# Side-chain substitutions in a minibinder against a DUF1801 protein

The binding site on this DUF1801 domain-containing protein from Bacteroidota poses a mixed chemical problem. Its strands and loops present aromatic rings alongside lysines, arginines and polar amides, so a binder that covers it must contend with groups that avoid water and groups that are costly to separate from it. The starting design is a helical minibinder of 80 residues. All structures and outcomes here are computed predictions, and binding has not been measured.

Target sequence: MKTTLEAYYTKQPEAIRECLLALKAIVLRLDARITHVRKFQIPFFYLGNRKLAFLWVNRKKLLFGFVTDKSVLPQQEGTRKRNHFETIEINPDEDIPQEYIVARLQALITLYDECDGGMCQTAYPL

Starting design: QSIREKFIRLANLAKKYGVPDKDANKILDIFLSEYEEEVKENGKDEKKLFKKFAKEMLFDLFNLEDEEEEVESFIEKLAQ

This is the structural model for those sequences.
């Protein structure tokens, strides 16, 4: 049996699958450059070569993950840059917090674009 | 050594090299859960699958490339 991106979605119970597909649409509509692949064993989203977001289902728990790619993080003395991860739990029986997700992802996309332009050192969110 | 313990040891190696505890623990939970599901669905060559997951976790996600020899040796021993 193959472990494709499509297989990840189709193996989920209907309510969870419908919620995942809605989340996928929300993310992909933000920017045409966003790509969607199964990476790190879960549905993952990239902007170019930078990690952006992911979806994870564990039994009946659905998580939406935000990734701040290490490439936009400042180098701190005595430490190495690492990707940052934040997750929120999505209840498939409730409304998706779309405004929050969109706002967070738009901020990341802007940060990534500014970094590609060579115009800014990144700053951690407060 | 149980598979959960093996993944905990992978997360601990990441923490040793500066990955924050909360990130290492969250990624541990994801990778362990997905590994167990993959074994159930495909059921074969668990050693190869474990090495694949461990390398994705430590190299691709946690960026431990500077420690490549130690990480590869660690994964190989742990996969035994």
């Amino acid at each position: 049996m193959k472990t494709t991106l499509e297989a990840y979605y189709t193996k989920q119970p209907e309510a969870i699958r419908e919620c995942l597909l809605a989340l996928k649409a929300i993310v992909l509509r933000l920017d045409a450059r966003i790509t969607h692949v199964r990476k790190f064993q879960i549905p993952f989203f990239y902007l170019g070569n930078r990690k952006l977001a992911f979806l994870w289902v564990n039994r009946k728990k659905l998580l939406f993950g935000f990734v701040t790619d290490k490439s936009v993080l400042p180098q701190q003395e005595g430490t190495r840059k690492r990707n940052h991860f934040e997750t929120i739990e999505i209840n498939p029986d409730e409304d998706i917090p779309q405004e929050y997700i969109v706002a967070r992802l738009q901020a990341l996309i802007t940060l990534y674009d500014e970094c590609d332009g060579g115009m800014c050192q990144t700053a951690y969110p407060l | 050594q149980s598979i959960r313990e093996k993944f905990i040891r992978l997360a601990n190696l990441a923490k040793k090299y500066g990955v924050p505890d909360k990130d290492a623990n969250k990624i541990l939970d994801i990778f362990l859960s997905e590994y167990e599901e993959e074994v159930k669905e495909n059921g074969k060559d668990e050693k190869k699958l474990f090495k694949k997951f461990a390398k994705e976790m430590l190299f691709d996600l946690f960026n431990l490339e500077d420690e490549e020899e130690e990480v590869e040796s660690f994964i190989e021993k742990l996969a035994q």

In the starting model, binder helix 2 lies against target I42, F54, W56 and F85, while helix 3 meets target F40 and Q41. The loop that follows reaches target K70 and R80. Each mutant is made from, and compared with, the baseline, meaning the best design up to that point. Residues belong to the binder unless marked as the target's.

1. L61M is predicted to stabilize the complex. In helix 3, L61 rests against target F40, K51 and F85. Methionine keeps both rings and the backbone hydrogen bond to target N83, and exchanges target K51 for target F44. Its longer, unbranched chain probably reaches further into this aromatic cluster. Nearby, the D60 and N63 backbones gain hydrogen bonds, although E34 loses a salt bridge to target R38. This mutant becomes the baseline.

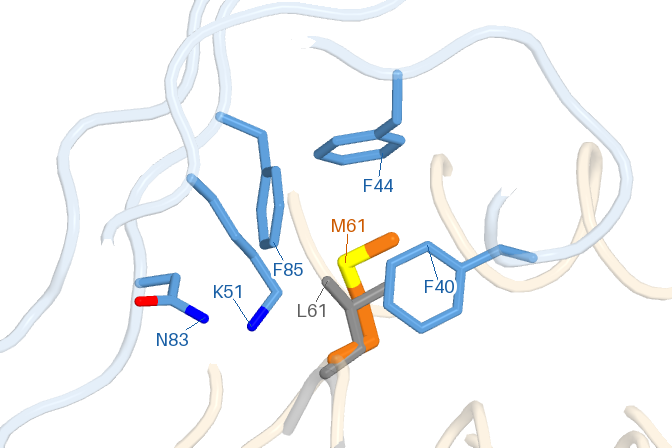
L61M with target F40, F44, K51, N83 and F85, showing the old side chain in gray, the new one in orange and target residues in blue. Each close-up shows one of several predicted models, with close polar atoms joined by dashes; a bond that most other predictions lack is treated as absent in the text.

2. D23N with F62Y makes the modelled interaction much weaker. Position 23 in helix 2 loses its charge but stays against target F85. In helix 3, F62 also contacts that ring, whereas tyrosine only grazes target R82. The added hydroxyl may be hard to accommodate, but either substitution could be responsible, and neither is kept.

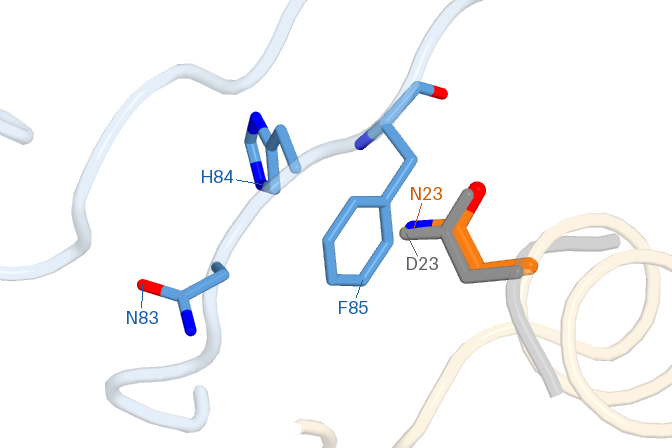
D23N beside target N83, H84 and F85.

3. I27A is predicted to destabilize the complex. From helix 2, isoleucine leans on target F85, while alanine makes no lasting contact with the target. M61 also loses touch with target F44. Shortening the side chain probably leaves hydrophobic surface uncovered, and I27 is retained.

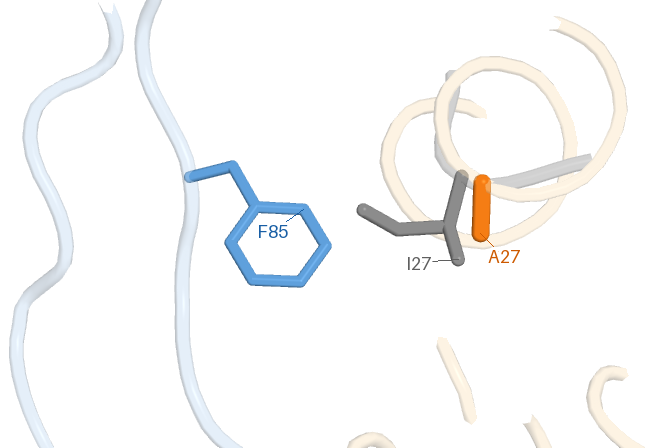
I27A next to target F85.

4. With E34L and M61Y, the modelled interaction gets much weaker. In the baseline, E34 of helix 2 lies against target Q41 and I42 and hydrogen-bonds to target W56. Leucine cannot form that side-chain bond, and tyrosine brings a hydroxyl toward the aromatic cluster. The mutant has no reliably predicted binding position, so both explanations are tentative. The baseline stands.

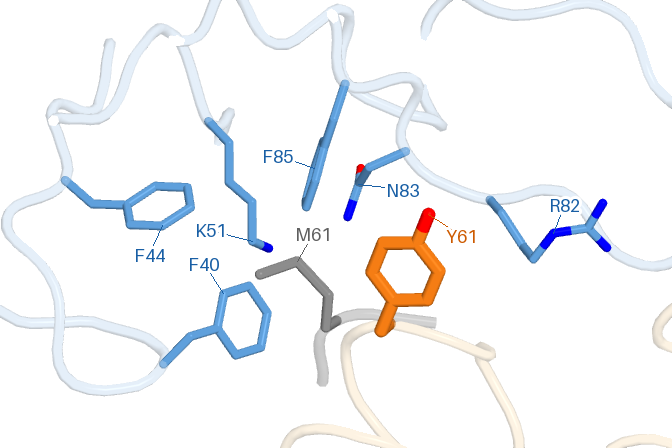
M61Y among target F40, F44, K51, R82, N83 and F85.

5. N63H is predicted to destabilize the complex greatly. Like asparagine, histidine at this loop position touches target K70 and hydrogen-bonds with target R82 and N83, so its own contacts do not explain the result. Salt bridges form elsewhere, but V19, E56 and the D60 backbone lose contacts, perhaps because the bulkier ring shifts the fit. The substitution is dropped.

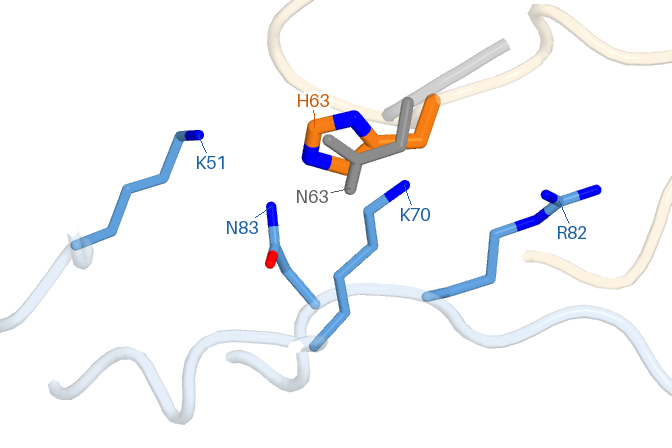
N63H with target K51, K70, R82 and N83.

6. Combining D23E and M61K sharply weakens the modelled interaction. Both original residues touch target F85, but the mutant cannot be placed with confidence. A lysine charge among phenylalanines and beside target K51 is a plausible cause, although the longer acid at position 23 may contribute. Neither is carried forward.

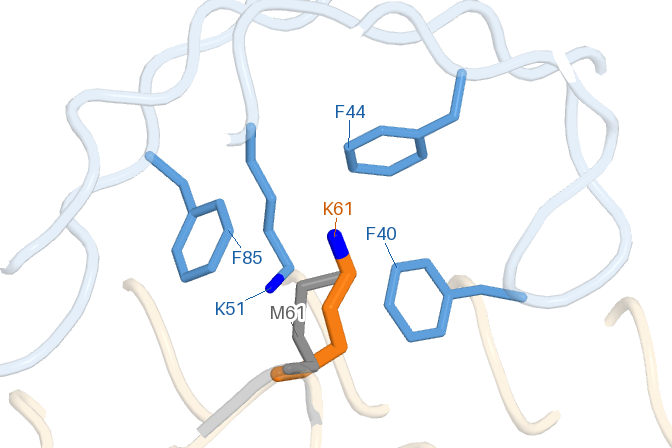
M61K, laid onto the earlier design's pose, with target F40, F44, K51 and F85.

7. N63L leaves the modelled interaction far weaker. Asparagine touches target K70 and hydrogen-bonds through its side chain to target N83; for leucine, no dependable arrangement of the complex emerges. The residues are similar in size, which suggests that a branched hydrocarbon suits this polar, cationic patch poorly. N63 stays.

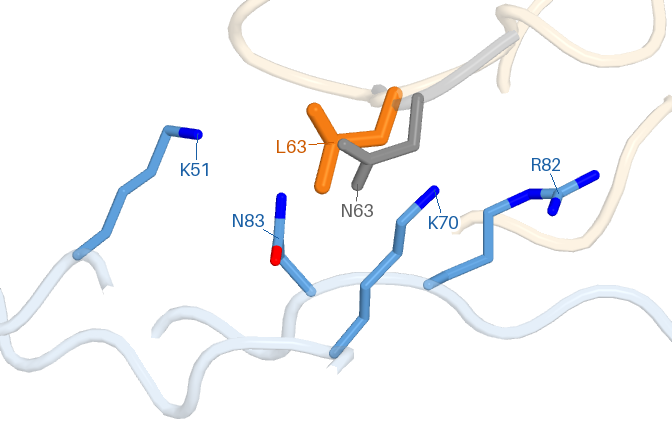
N63L near target K51, K70, R82 and N83.

8. K26L is predicted to stabilize the complex greatly. Lysine at this helix 2 position contacts target T87, and leucine keeps that contact while also reaching target F85. Replacing a charge with a hydrocarbon probably suits the edge of the aromatic surface, and may ease repulsion from a lysine- and arginine-rich site. Elsewhere, D66 gains a salt bridge to target R80, and F62 leaves target F85. K26L joins the baseline.

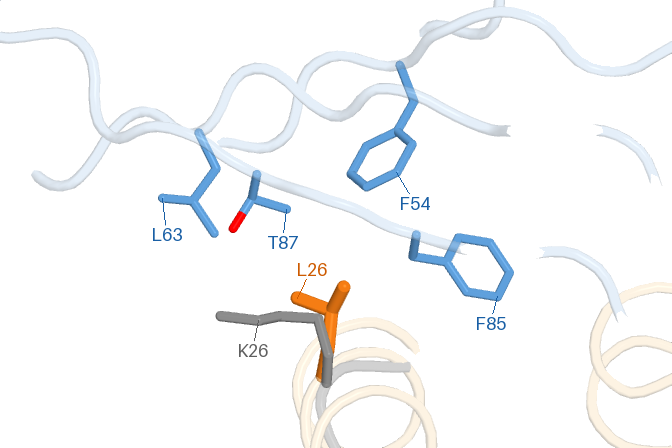
K26L with target F54, L63, F85 and T87.

9. M61F with N63G leaves the modelled interaction about as strong as before. Phenylalanine keeps target F40, F44 and F85 and trades target K51 for target F54. Glycine gives up the side-chain bond to target N83 but hydrogen-bonds to target K70 through its backbone. Both substitutions may be tolerated, or a gain may offset a loss. The baseline is unchanged.

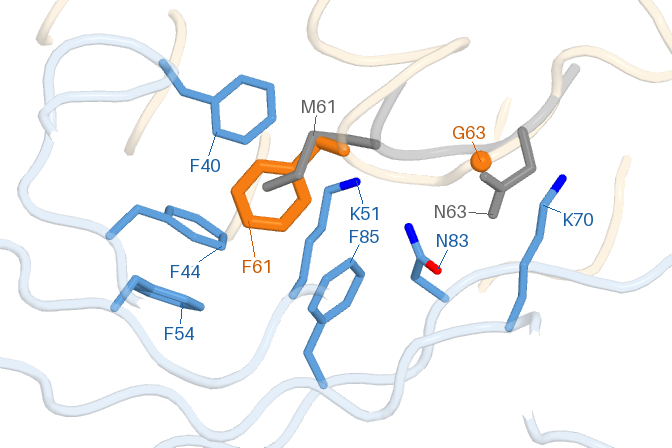
M61F and N63G with target F40, F44, K51, F54, K70, N83 and F85.

10. D23L and L64F together are predicted to destabilize the complex severely. In the baseline, D23 touches target F85 and loop residue L64 has no persistent target contact. The mutant's placement is too uncertain for contacts to explain the loss or assign it to either substitution. Both are discarded.

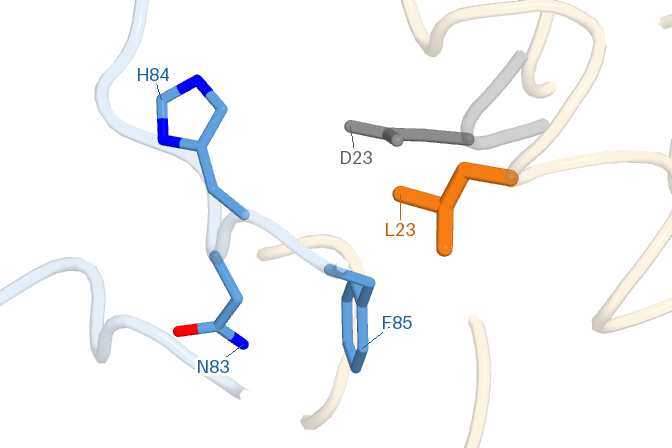
D23L beside target N83, H84 and F85.

11. With F53Y and N63D, the modelled interaction gets stronger. Tyrosine in helix 3 sits against target Q41 as phenylalanine does. Aspartate turns the contact with target K70 into a salt bridge, and its backbone hydrogen-bonds to target R82. D23 gains contact with target H84 and a hydrogen bond to the target F85 backbone, while L26 loses that residue and M61 loses its backbone bond to target N83. Charge pairing is a plausible source of the gain, but neither substitution is tested alone. Both enter the baseline.

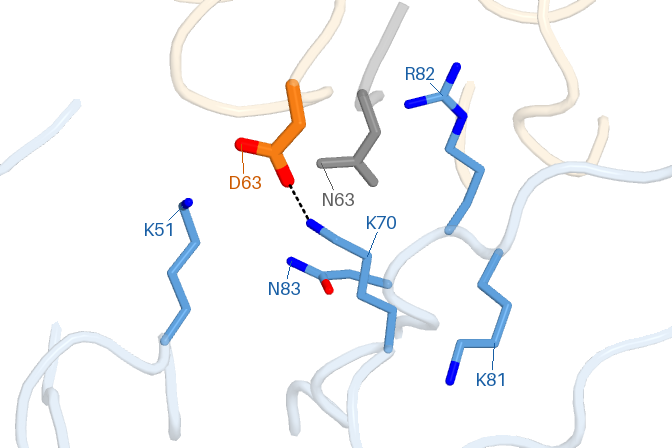
N63D with target K51, K70, K81, R82 and N83.

12. D29G weakens the modelled interaction. Aspartate and glycine each only brush target W56, so the contacts offer no explanation. Glycine generally favors helices less and may loosen helix 2. D29 is kept.

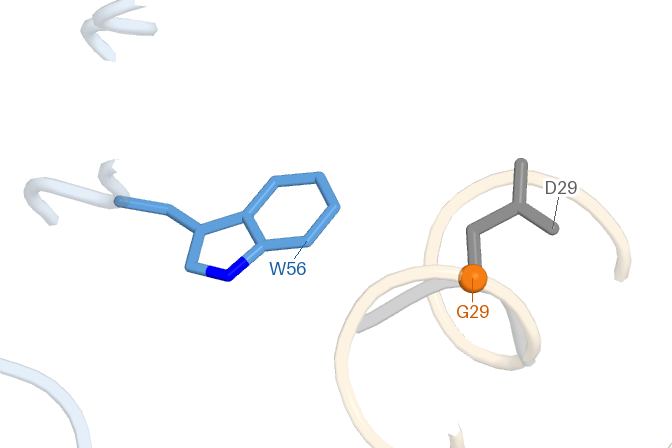
D29G next to target W56.

13. D66F is predicted to destabilize the complex by a large margin. In the loop, aspartate both touches target R80 and forms a salt bridge with it, whereas phenylalanine only touches it. A new salt bridge from E67 to target R82 apparently fails to make up for the lost charge pair. The baseline retains D66.

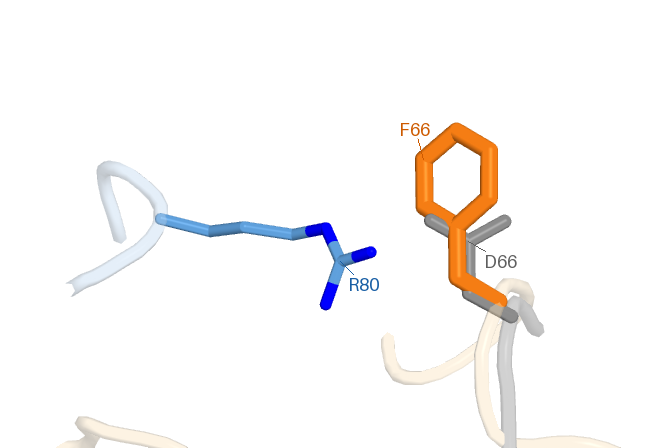
D66F next to target R80.

14. K22G with F62Y makes the modelled interaction much weaker. Glycine removes the hydrogen bond from K22, in helix 2, to the target F85 backbone. Tyrosine preserves the backbone bond from position 62 to target R82, but neighboring D60 and D63 lose their own backbone bonds. Both mutants containing F62Y fare poorly, which casts suspicion on it without isolating its effect. The pair is dropped.

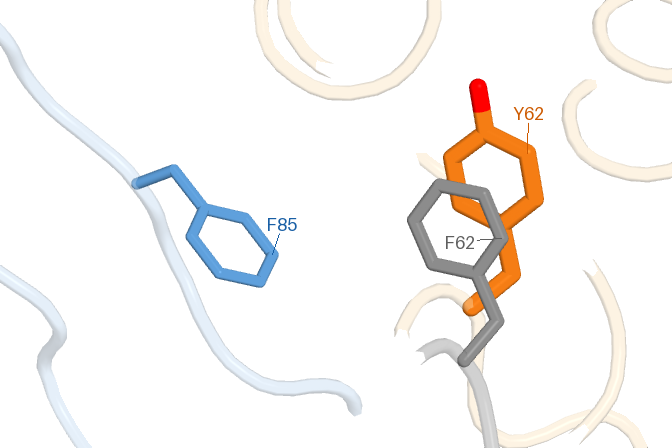
F62Y with target F85.

15. I27R is predicted to destabilize the complex greatly. Arginine keeps the contact with target F85 and adds a hydrogen bond to the target N83 backbone, yet K22 and D23 lose their bonds to the target F85 backbone. The long, charged chain may displace these neighbors. Together with I27A, this suggests a preference for a medium-sized hydrophobic residue, and I27 remains.

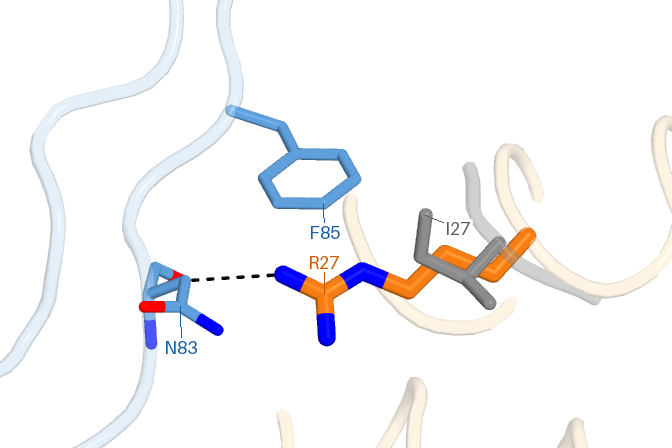
I27R with target N83 and F85.

16. M61V sharply weakens the modelled interaction. Methionine spans target F40, F44, K51 and F85, whereas valine reaches only target F40. Backbone bonds from D60 to target K51 and from D63 to target R82 also disappear. The short, β-branched chain probably cannot fill the cluster, and methionine is kept.

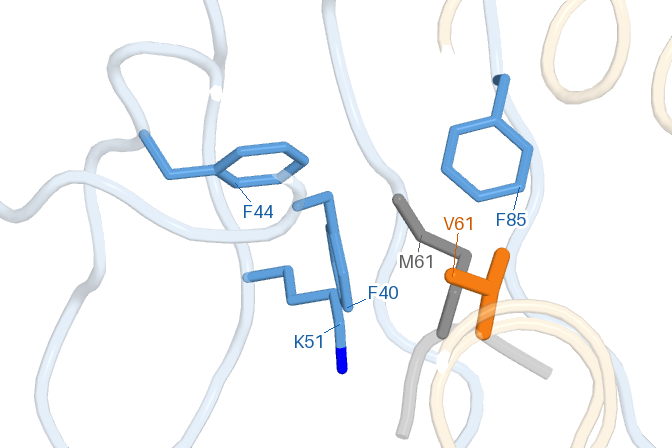
M61V among target F40, F44, K51 and F85.

The best design overall is mutant 11, which carries K26L, F53Y, L61M and N63D. Its interface is predicted with confidence, and its modelled interaction is much stronger than that of the starting design.

Final design: QSIREKFIRLANLAKKYGVPDKDANLILDIFLSEYEEEVKENGKDEKKLFKKYAKEMLFDMFDLEDEEEEVESFIEKLAQ

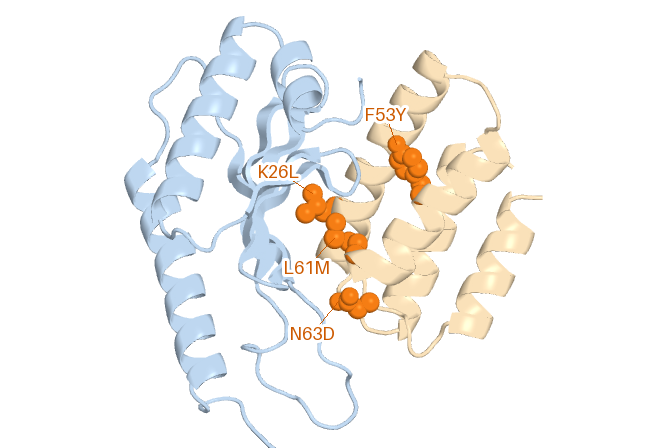
The whole final complex, with the target in pale blue, the binder in pale orange and side chains that differ from the start as orange spheres.

For this target, the predictions favor a hydrophobic center with a largely acidic rim. Position 61 needs a nonpolar side chain long enough to reach target F40, F44 and F85: methionine improves on leucine, valine does far worse, and phenylalanine is tolerated alongside N63G. Leucine at 26 and isoleucine at 27 suit the surface around target T87 and F85. I30 and F31 cover further aromatic surface, although neither is varied.

At the rim, the models favor aspartate at 66 against target R80 and, in combination with Y53, aspartate at 63 against target K70. The best design also retains the salt bridges from D60 to target K39 and K51, the hydrogen bond from E34 to target W56, and those from K22 and D23 to the target backbone. The predictions argue against shortening the side chains at 27 or 61, placing positive charge at 26 or 27, putting histidine or leucine at 63, replacing the acid at 66 with an aromatic ring, and introducing glycine into helix 2.